Student: The target is the addiction module toxin RelE from Betaproteobacteria.

Target sequence: MTTSESTPSQRGPYGLLFLPQAWDEWRALDGSIRKALKSLLIKRLVHPHAPGSALKDELAGLYKIKLLRHGIRLTYRVDDGVLVVIVFCVGKREGALAYRITLVRLKQAKAAGNGLALKSASA

Starting nanobody sequence: QLQLVESGGGLVQAGGSMRLSCAASGTINYYEIGWHRQAPGKQRELVAKIEGYKPTYDDSVKGRFTISRDNTKNTVYLQMNSLKVEDTAVYYCAALDLLDIDEVYWGQGTQVTVSS

The two are predicted to dock like this:
């Protein structure tokens, strides 16, 4: 294991990836909502293991970001091995539904092994 | 506004190696970064891109070029090995903000000249 001697912040800011379904959801958001979530997500990428945002039970190890005024939920997983945050779900939903969708996608990702279908950005 | 500055270009003999750097003025960890090139009289073409940790390469450079990123330094690299005269071009760094899908930023380019 390699550690940074001068920077205890866990290897700098994490990268960002989306599940394909979550990317579609992100693109479908209203622009003002995307802007607000962008600000929150950028901060979260620096310290993605946020205890106050941790999900529980079958979603242990995943986290949430909420825009309370808009009813927006975003869920993500942290992969410390490659230092990325992977967005599983984002949209205007009641919390229970957002977590149910996230669980379905988590089970689908586990069934596919480590070969998550991730967003491939088009140039 | 994000600014990108390429460096590392120059003259190199065919078969040689060269490493290009793209330094960003701000945080790029949530960007897809790509290297493009434009030879005289030709259209700009994508050479390599990296999204998170996943690189993708144009067929003409597979096995010879390697893209990598260091998010702590806000820098992306293109290691170019086994260079050919056909690789001669101006190389541009491009950054697509994954969180703001309408925003693409370009550097001003660095010349790579491969002599036979």
């Amino acid at each position: 294991m390699t550690t940074s001697e001068s920077t205890p912040s866990q290897r700098g800011p994490y990268g960002l990836l989306f599940l394909p379904q979550a990317w579609d959801e992100w693109r479908a958001l209203d622009g003002s909502i995307r802007k607000a979530l962008k600000s929150l997500l950028i901060k979260r990428l620096v310290h993605p293991h946020a205890p106050g945002s941790a999900l529980k039970d079958e979603l242990a190890g995943l986290y949430k970001i909420k825009l309370l005024r808009h009813g927006i939920r975003l869920t993500y997983r942290v992969d410390d091995g490659v230092l990325v945050v992977i967005v599983f779900c984002v949209g205007k939903r009641e919390g229970a539904l957002a977590y149910r969708i996230t669980l379905v996608r988590l089970k689908q990702a586990k069934a596919a092994g480590n070969g998550l279908a991730l967003k491939s950005a088009s140039a | 506004q994000l600014q990108l500055v390429e460096s590392g270009g120059g003259l190199v003999q065919a078969g040689g190696s060269m490493r290009l750097s793209c330094a960003a003025s701000g945080t790029i960890n949530y960007y897809e970064i790509g290297w493009h090139r434009q030879a005289p009289g030709k259209q700009r073409e994508l050479v390599a891109k990296i999204e998170g940790y996943k690189p993708t390469y144009d067929d003409s450079v597979k096995g010879r070029f390697t893209i990598s990123r260091d998010n702590t330094k806000n820098t992306v690299y293109l290691q170019m090995n086994s260079l050919k005269v056909e690789d001669t071009a101006v190389y541009y760094c491009a950054a697509l903000d994954l969180l703001d899908i309408d925003e693409v930023y370009w550097g001003q380019g660095t010349q790579v000249t491969v002599s036979s």

The structures and binding effects, however plausible, are computed predictions rather than measurements.

Is the combination of p.Tyr30His, p.Glu32Leu and p.Leu99Thr worth making in the binder, numbering each chain sequentially?

Tutor: Probably not; binding is predicted to fall sharply. The binder's Tyr30 and Leu99 cover a largely hydrophobic target patch that includes Leu16, Trp26 and Ile42, while Glu32 forms a salt bridge with target Lys119. The mutant has no reliable placement. Smaller, more polar side chains and a lost charge could all contribute.

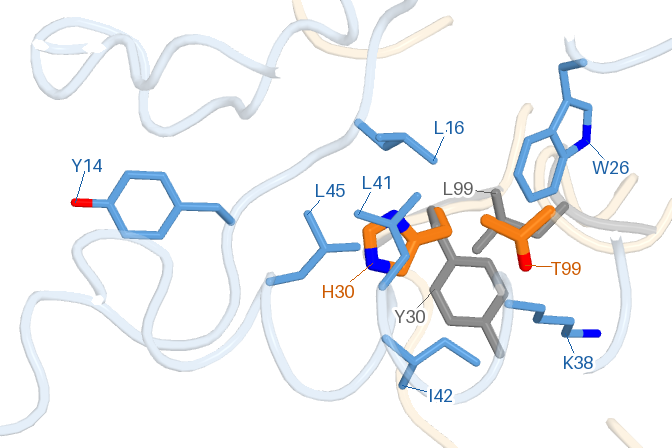
Changes p.Leu99Thr and p.Tyr30His overlaid on the baseline pose, with old side chains gray, new ones orange, and target residues including Leu16, Trp26 and Ile42 blue. Each close-up shows one of several predicted models, with close polar atoms joined by dashes; the discussion ignores those that don't recur across predictions.

Student: How would you characterise the mutant with p.Tyr53Ile, p.Thr56Tyr and p.Leu98Ile?

Tutor: Predicted binding is about the same, so the baseline stays. Ile53 keeps target Val82 but loses Leu17 and Val84. Ile98 trades contacts with target Trp26 and Lys119 for Leu16 and Ala121, and binder position 56 makes no lasting contact either way. Losses and gains may cancel.

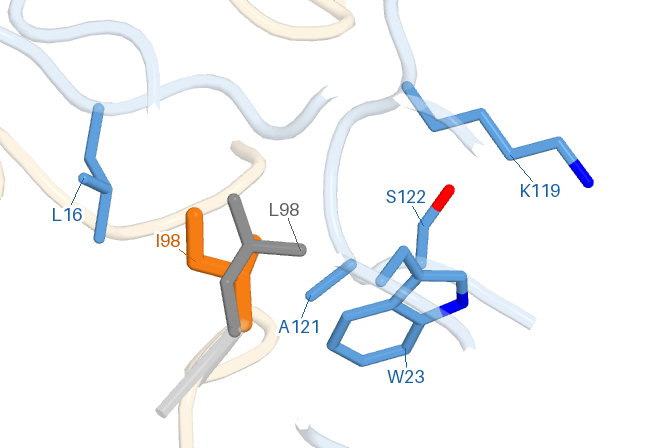
Change p.Leu98Ile with target Leu16, Lys119 and Ala121.

Student: Is it fair to say that p.Gly52Ala outperforms the baseline?

Tutor: Yes, it is predicted to bind better, and it becomes the baseline. Gly52, in the binder's CDR2 loop, only grazes target Leu16 and Leu17. Alanine rests against the target's strand residues Gly15, Leu17 and Val84, suggesting that its methyl group fills a small hydrophobic gap.

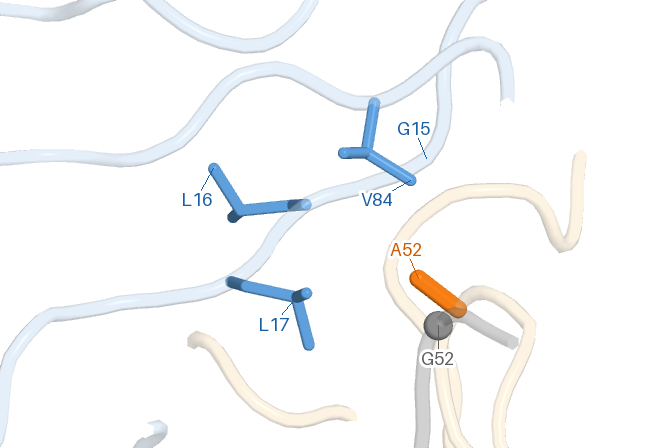
Change p.Gly52Ala with target Gly15, Leu17 and Val84.

Student: Would one anticipate weaker binding from p.Asn29Pro?

Tutor: Yes, much weaker binding is expected. Asn29, in CDR1, lies against target Pro13 and hydrogen-bonds to the backbone of Tyr14. With proline, no dependable complex emerges. Proline cannot donate a hydrogen bond and restricts the loop's shape, and either could matter.

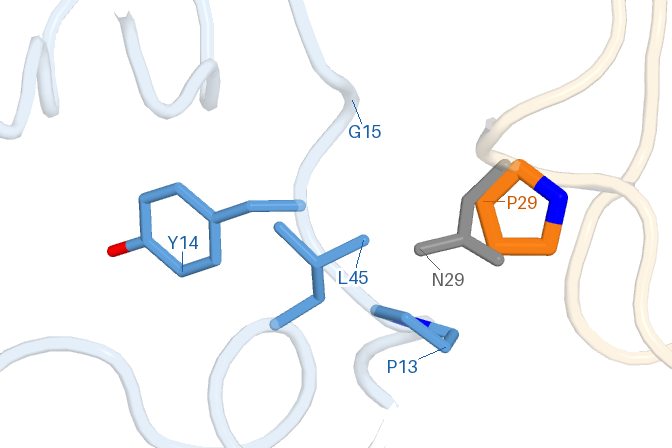
Change p.Asn29Pro with target Pro13 and Tyr14.

Student: Does p.Asn29Ile leave binding unchanged?

Tutor: No, predicted binding drops steeply, again without a trustworthy pose. Isoleucine lacks proline's ring, but its side chain cannot hydrogen-bond to target Tyr14 either. Together these mutants suggest that this stretch of target backbone needs a polar partner.

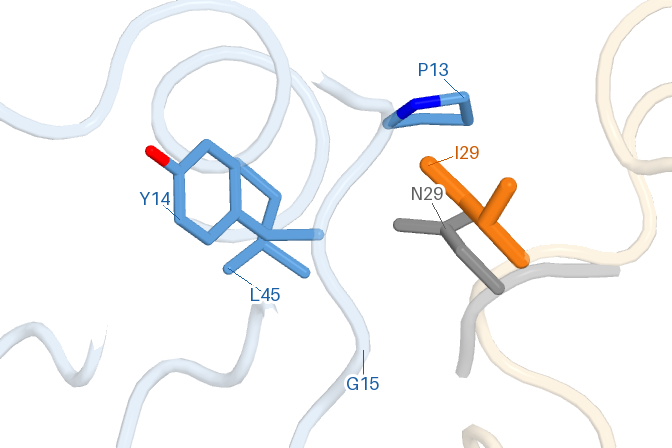
Change p.Asn29Ile with target Pro13 and Tyr14.

Student: What about p.Tyr53Lys? Is it worth it?

Tutor: Probably not; a large loss of binding is predicted. The binder's Tyr53 spans target Leu17, Val82 and Val84, whereas lysine reaches only Val82. A flexible, charged side chain seems a poor match for that nonpolar surface, even though binder Glu51 gains contact with target Ser120.

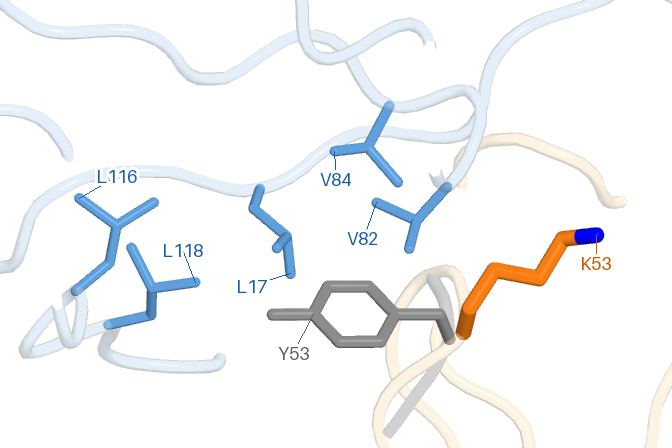
Change p.Tyr53Lys with target Leu17, Val82 and Val84.

Student: Characterise the outcome of p.Leu98Ser.

Tutor: Predicted binding improves, and Ser98 joins Ala52 in the baseline. By this stage Leu98, in CDR3, only brushes target Leu16 and Trp23, and serine is just as light on those and Ala121. Elsewhere, binder Leu99 gains a backbone hydrogen bond to target Trp26, and binder Glu51 bonds to target Ser120, although Ala52 loses target Gly15. The benefit may be indirect, with serine letting the loop settle.

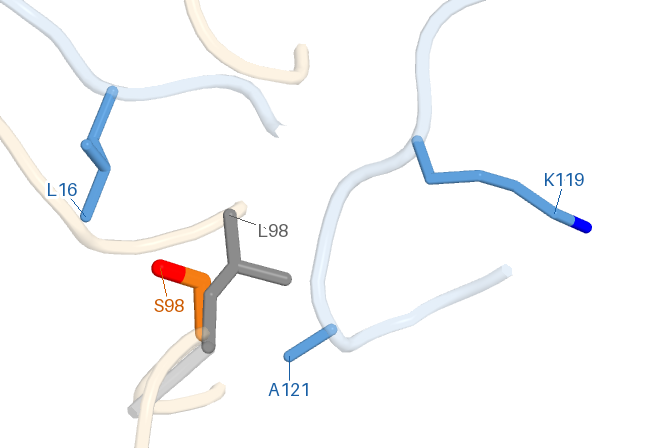
Change p.Leu98Ser with target Leu16, Lys119 and Ala121.

Student: Does p.Tyr53Leu outperform this baseline?

Tutor: No, it is predicted to underperform. Leucine touches the same target residues as tyrosine: Leu17, Val82 and Val84. However, binder Tyr30 loses target Leu45, and binder Leu99 loses target Leu41 and the hydrogen bond to Trp26. Replacing the ring may subtly alter how the whole binder sits.

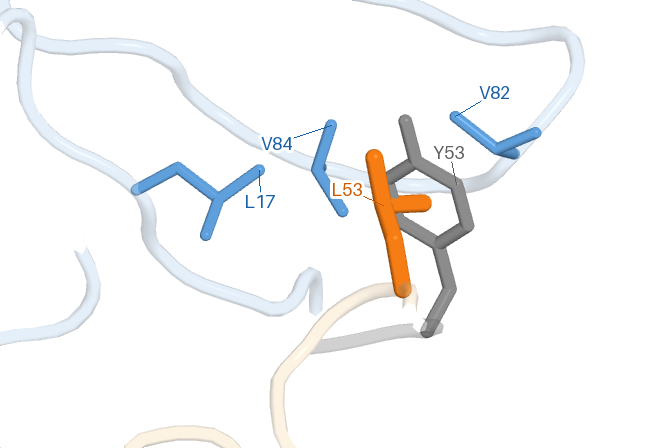
Change p.Tyr53Leu with target Leu17, Val82 and Val84.

Student: Would you expect the p.Ala52His mutant to bind less well?

Tutor: Yes, far weaker binding is expected. Ala52 sits against target Leu17, while histidine merely skims Gly15 and Val84. Binder Glu51 gains a hydrogen bond to target Ser122, but binder Leu99 loses target Leu41. The ring is probably too large for the space a methyl group fills.

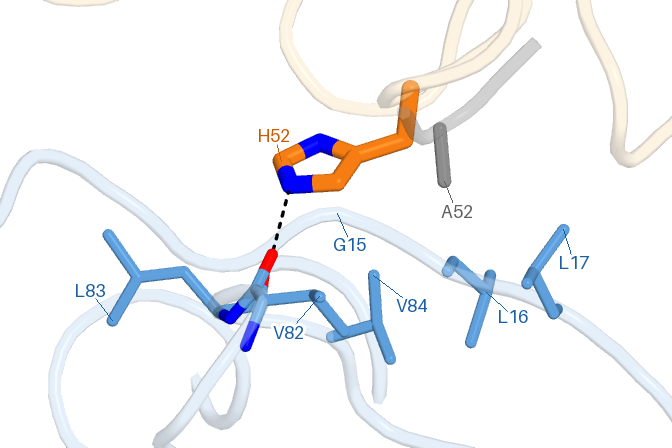
Change p.Ala52His with target Gly15, Leu17 and Val84.

Student: Is binding unchanged with p.Leu99Arg?

Tutor: No, computed binding falls a long way. The binder's Leu99 nestles among target Leu16, Phe18, Trp26, Lys38 and Leu41, and the arginine mutant cannot be placed with confidence. Burying a positive charge in a greasy pocket beside a lysine is likely to be costly.

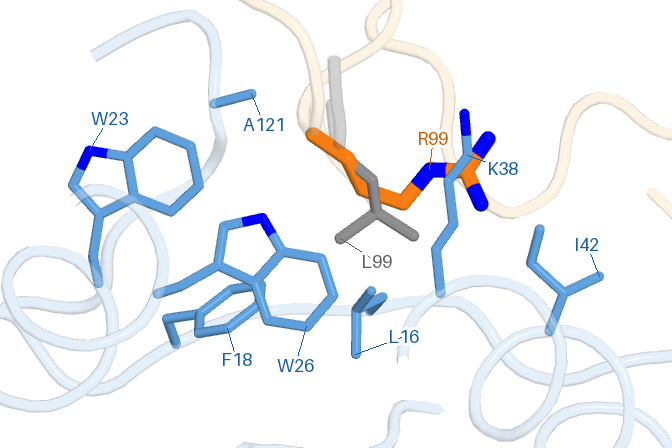
Change p.Leu99Arg overlaid on the baseline pose, with target Leu16, Phe18, Trp26 and Lys38.

Student: Would p.Ala52Ile be worthwhile?

Tutor: Probably not; binding is predicted to be much poorer. Isoleucine keeps target Leu17 and adds Gly15, while binder Glu51 loses its packing against target Ser120. Those contacts hardly explain so large a drop, though the branched side chain may crowd the site.

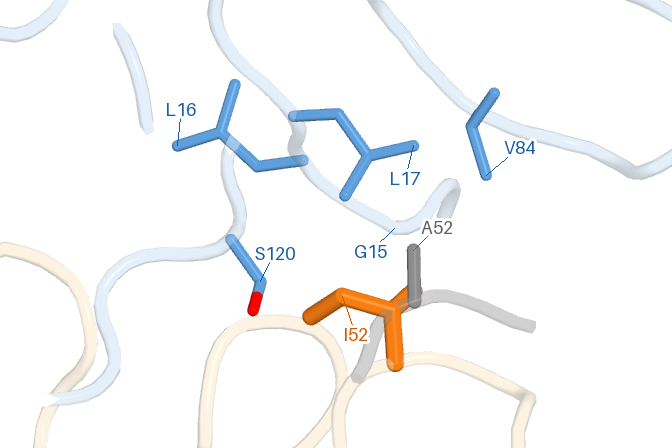
Change p.Ala52Ile with target Gly15, Leu17 and Ser120.

Student: How would you describe the outcome of p.Ala52Phe?

Tutor: Predicted binding is severely impaired. Where alanine meets target Leu17, phenylalanine yields no credible arrangement. Histidine, isoleucine and phenylalanine differ in chemistry but all fare badly here, which points to size as the limit.

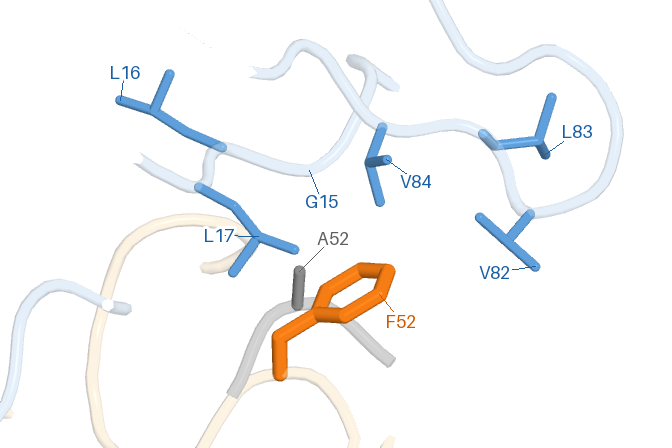
Change p.Ala52Phe with target Gly15, Leu17 and Val84.

Student: Does the mutant combining p.Asn29Ser, p.Leu99Phe and p.Ile101Arg outperform the baseline?

Tutor: Yes, it is predicted to bind better, and all three changes enter the baseline. Ser29 preserves the hydrogen bond to target Tyr14 and the contact with Pro13. Phe99 keeps leucine's pocket contacts and also reaches target Ile42. Arg101, like isoleucine, lies against target Trp23 and Ala121, but adds a hydrogen bond to the Ala121 backbone. The binder's framework Asn71 also bonds to the backbone of target Pro13. This mutant alone cannot apportion the credit.

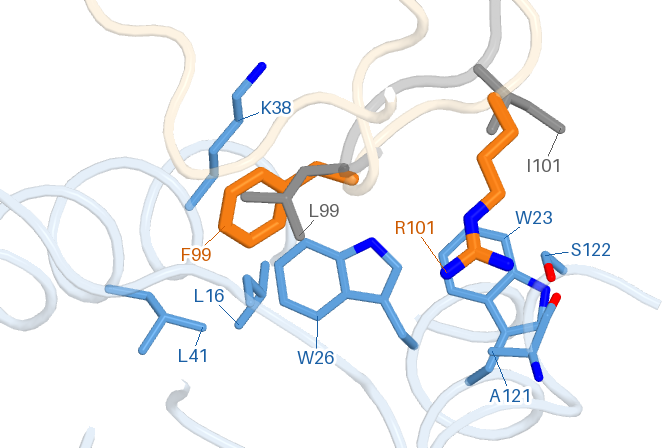
Changes p.Leu99Phe and p.Ile101Arg with target Trp23, Trp26, Leu41 and Ala121.

Student: Would one anticipate weaker binding with p.Glu51Leu, p.Tyr53Leu and p.Arg101Ile together?

Tutor: Yes, far weaker binding is predicted, and the binder shifts. Leu51 still touches target Leu17, Leu53 exchanges target Val84 for Leu83 and pairs backbones with Val82, and Ile101 loses target Ala121. Despite new contacts from binder Leu96 and Ser98, CDR1 loosens: Ser29 loses its bond to target Tyr14, and Tyr30 leaves target Leu16. No single change can be blamed from this.

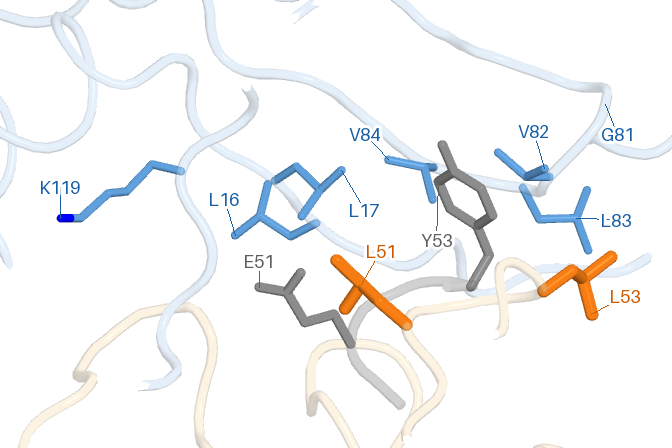
Changes p.Tyr53Leu and p.Glu51Leu with target Leu17, Val82, Leu83 and Val84.

Student: Does p.Tyr53Leu alone leave this baseline's binding unchanged?

Tutor: No, predicted binding goes down. Tyrosine here covers target Val82 and Val84, but leucine holds only Val82. Binder Ala52 and Thr72 lose target Gly15 and Gly12 respectively, although binder Leu96 gains target Ala121. Again, the broad ring seems to seat the binder better.

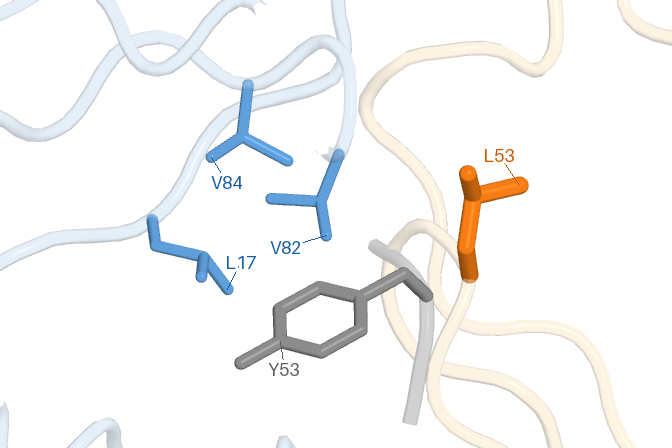
Change p.Tyr53Leu with target Leu17, Val82 and Val84.

Student: Is p.Arg101Ile worth making by itself?

Tutor: Probably not; binding is predicted to fall, so Arg101 stays. Isoleucine still touches target Trp23 and Ala121, but its side chain cannot hydrogen-bond to the Ala121 backbone. This reversal isolates a contribution from arginine, plausibly through that bond.

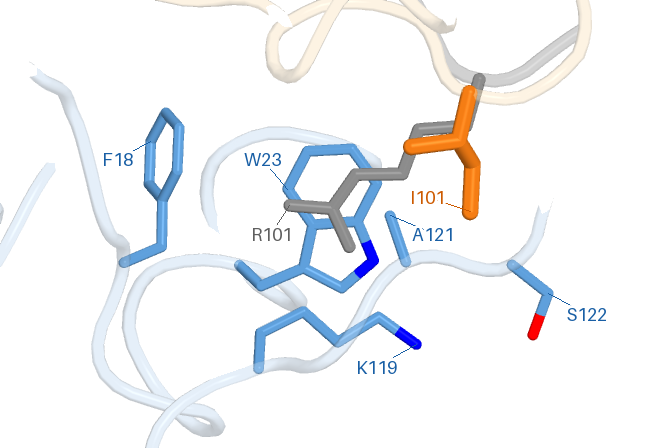
Change p.Arg101Ile with target Trp23 and Ala121.

Student: Which design is best overall?

Tutor: The one carrying p.Asn29Ser, p.Gly52Ala, p.Leu98Ser, p.Leu99Phe and p.Ile101Arg. It is predicted to bind far better than the start, with a confidently modelled interface.

Its sequence is: QLQLVESGGGLVQAGGSMRLSCAASGTISYYEIGWHRQAPGKQRELVAKIEAYKPTYDDSVKGRFTISRDNTKNTVYLQMNSLKVEDTAVYYCAALDSFDRDEVYWGQGTQVTVSS

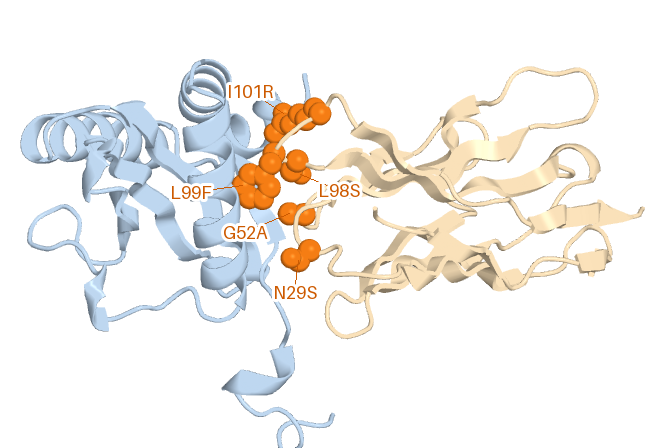
The final complex, with the target pale blue, the binder pale orange and side chains that differ from the start as orange spheres.

Student: So what does this target want from a binder?

Tutor: The predictions favor hydrophobic packing edged by hydrogen bonds to the target's backbone. Binder position 99 suits a large nonpolar side chain, phenylalanine or leucine, in the pocket around target Phe18 and Trp26. Nearby, binder Tyr30 covers target Ile42 and Leu45, and binder Asp97 pairs with target Lys38, though neither is tested alone.

Against the target's strands, they favor alanine at binder position 52 and tyrosine at 53. Around the edges, they favor serine or asparagine at 29 for target Tyr14, arginine at 101 for target Ala121, and serine over leucine at 98.

They argue against proline or isoleucine at binder position 29, bulk at 52, lysine or leucine at 53, and arginine at 99.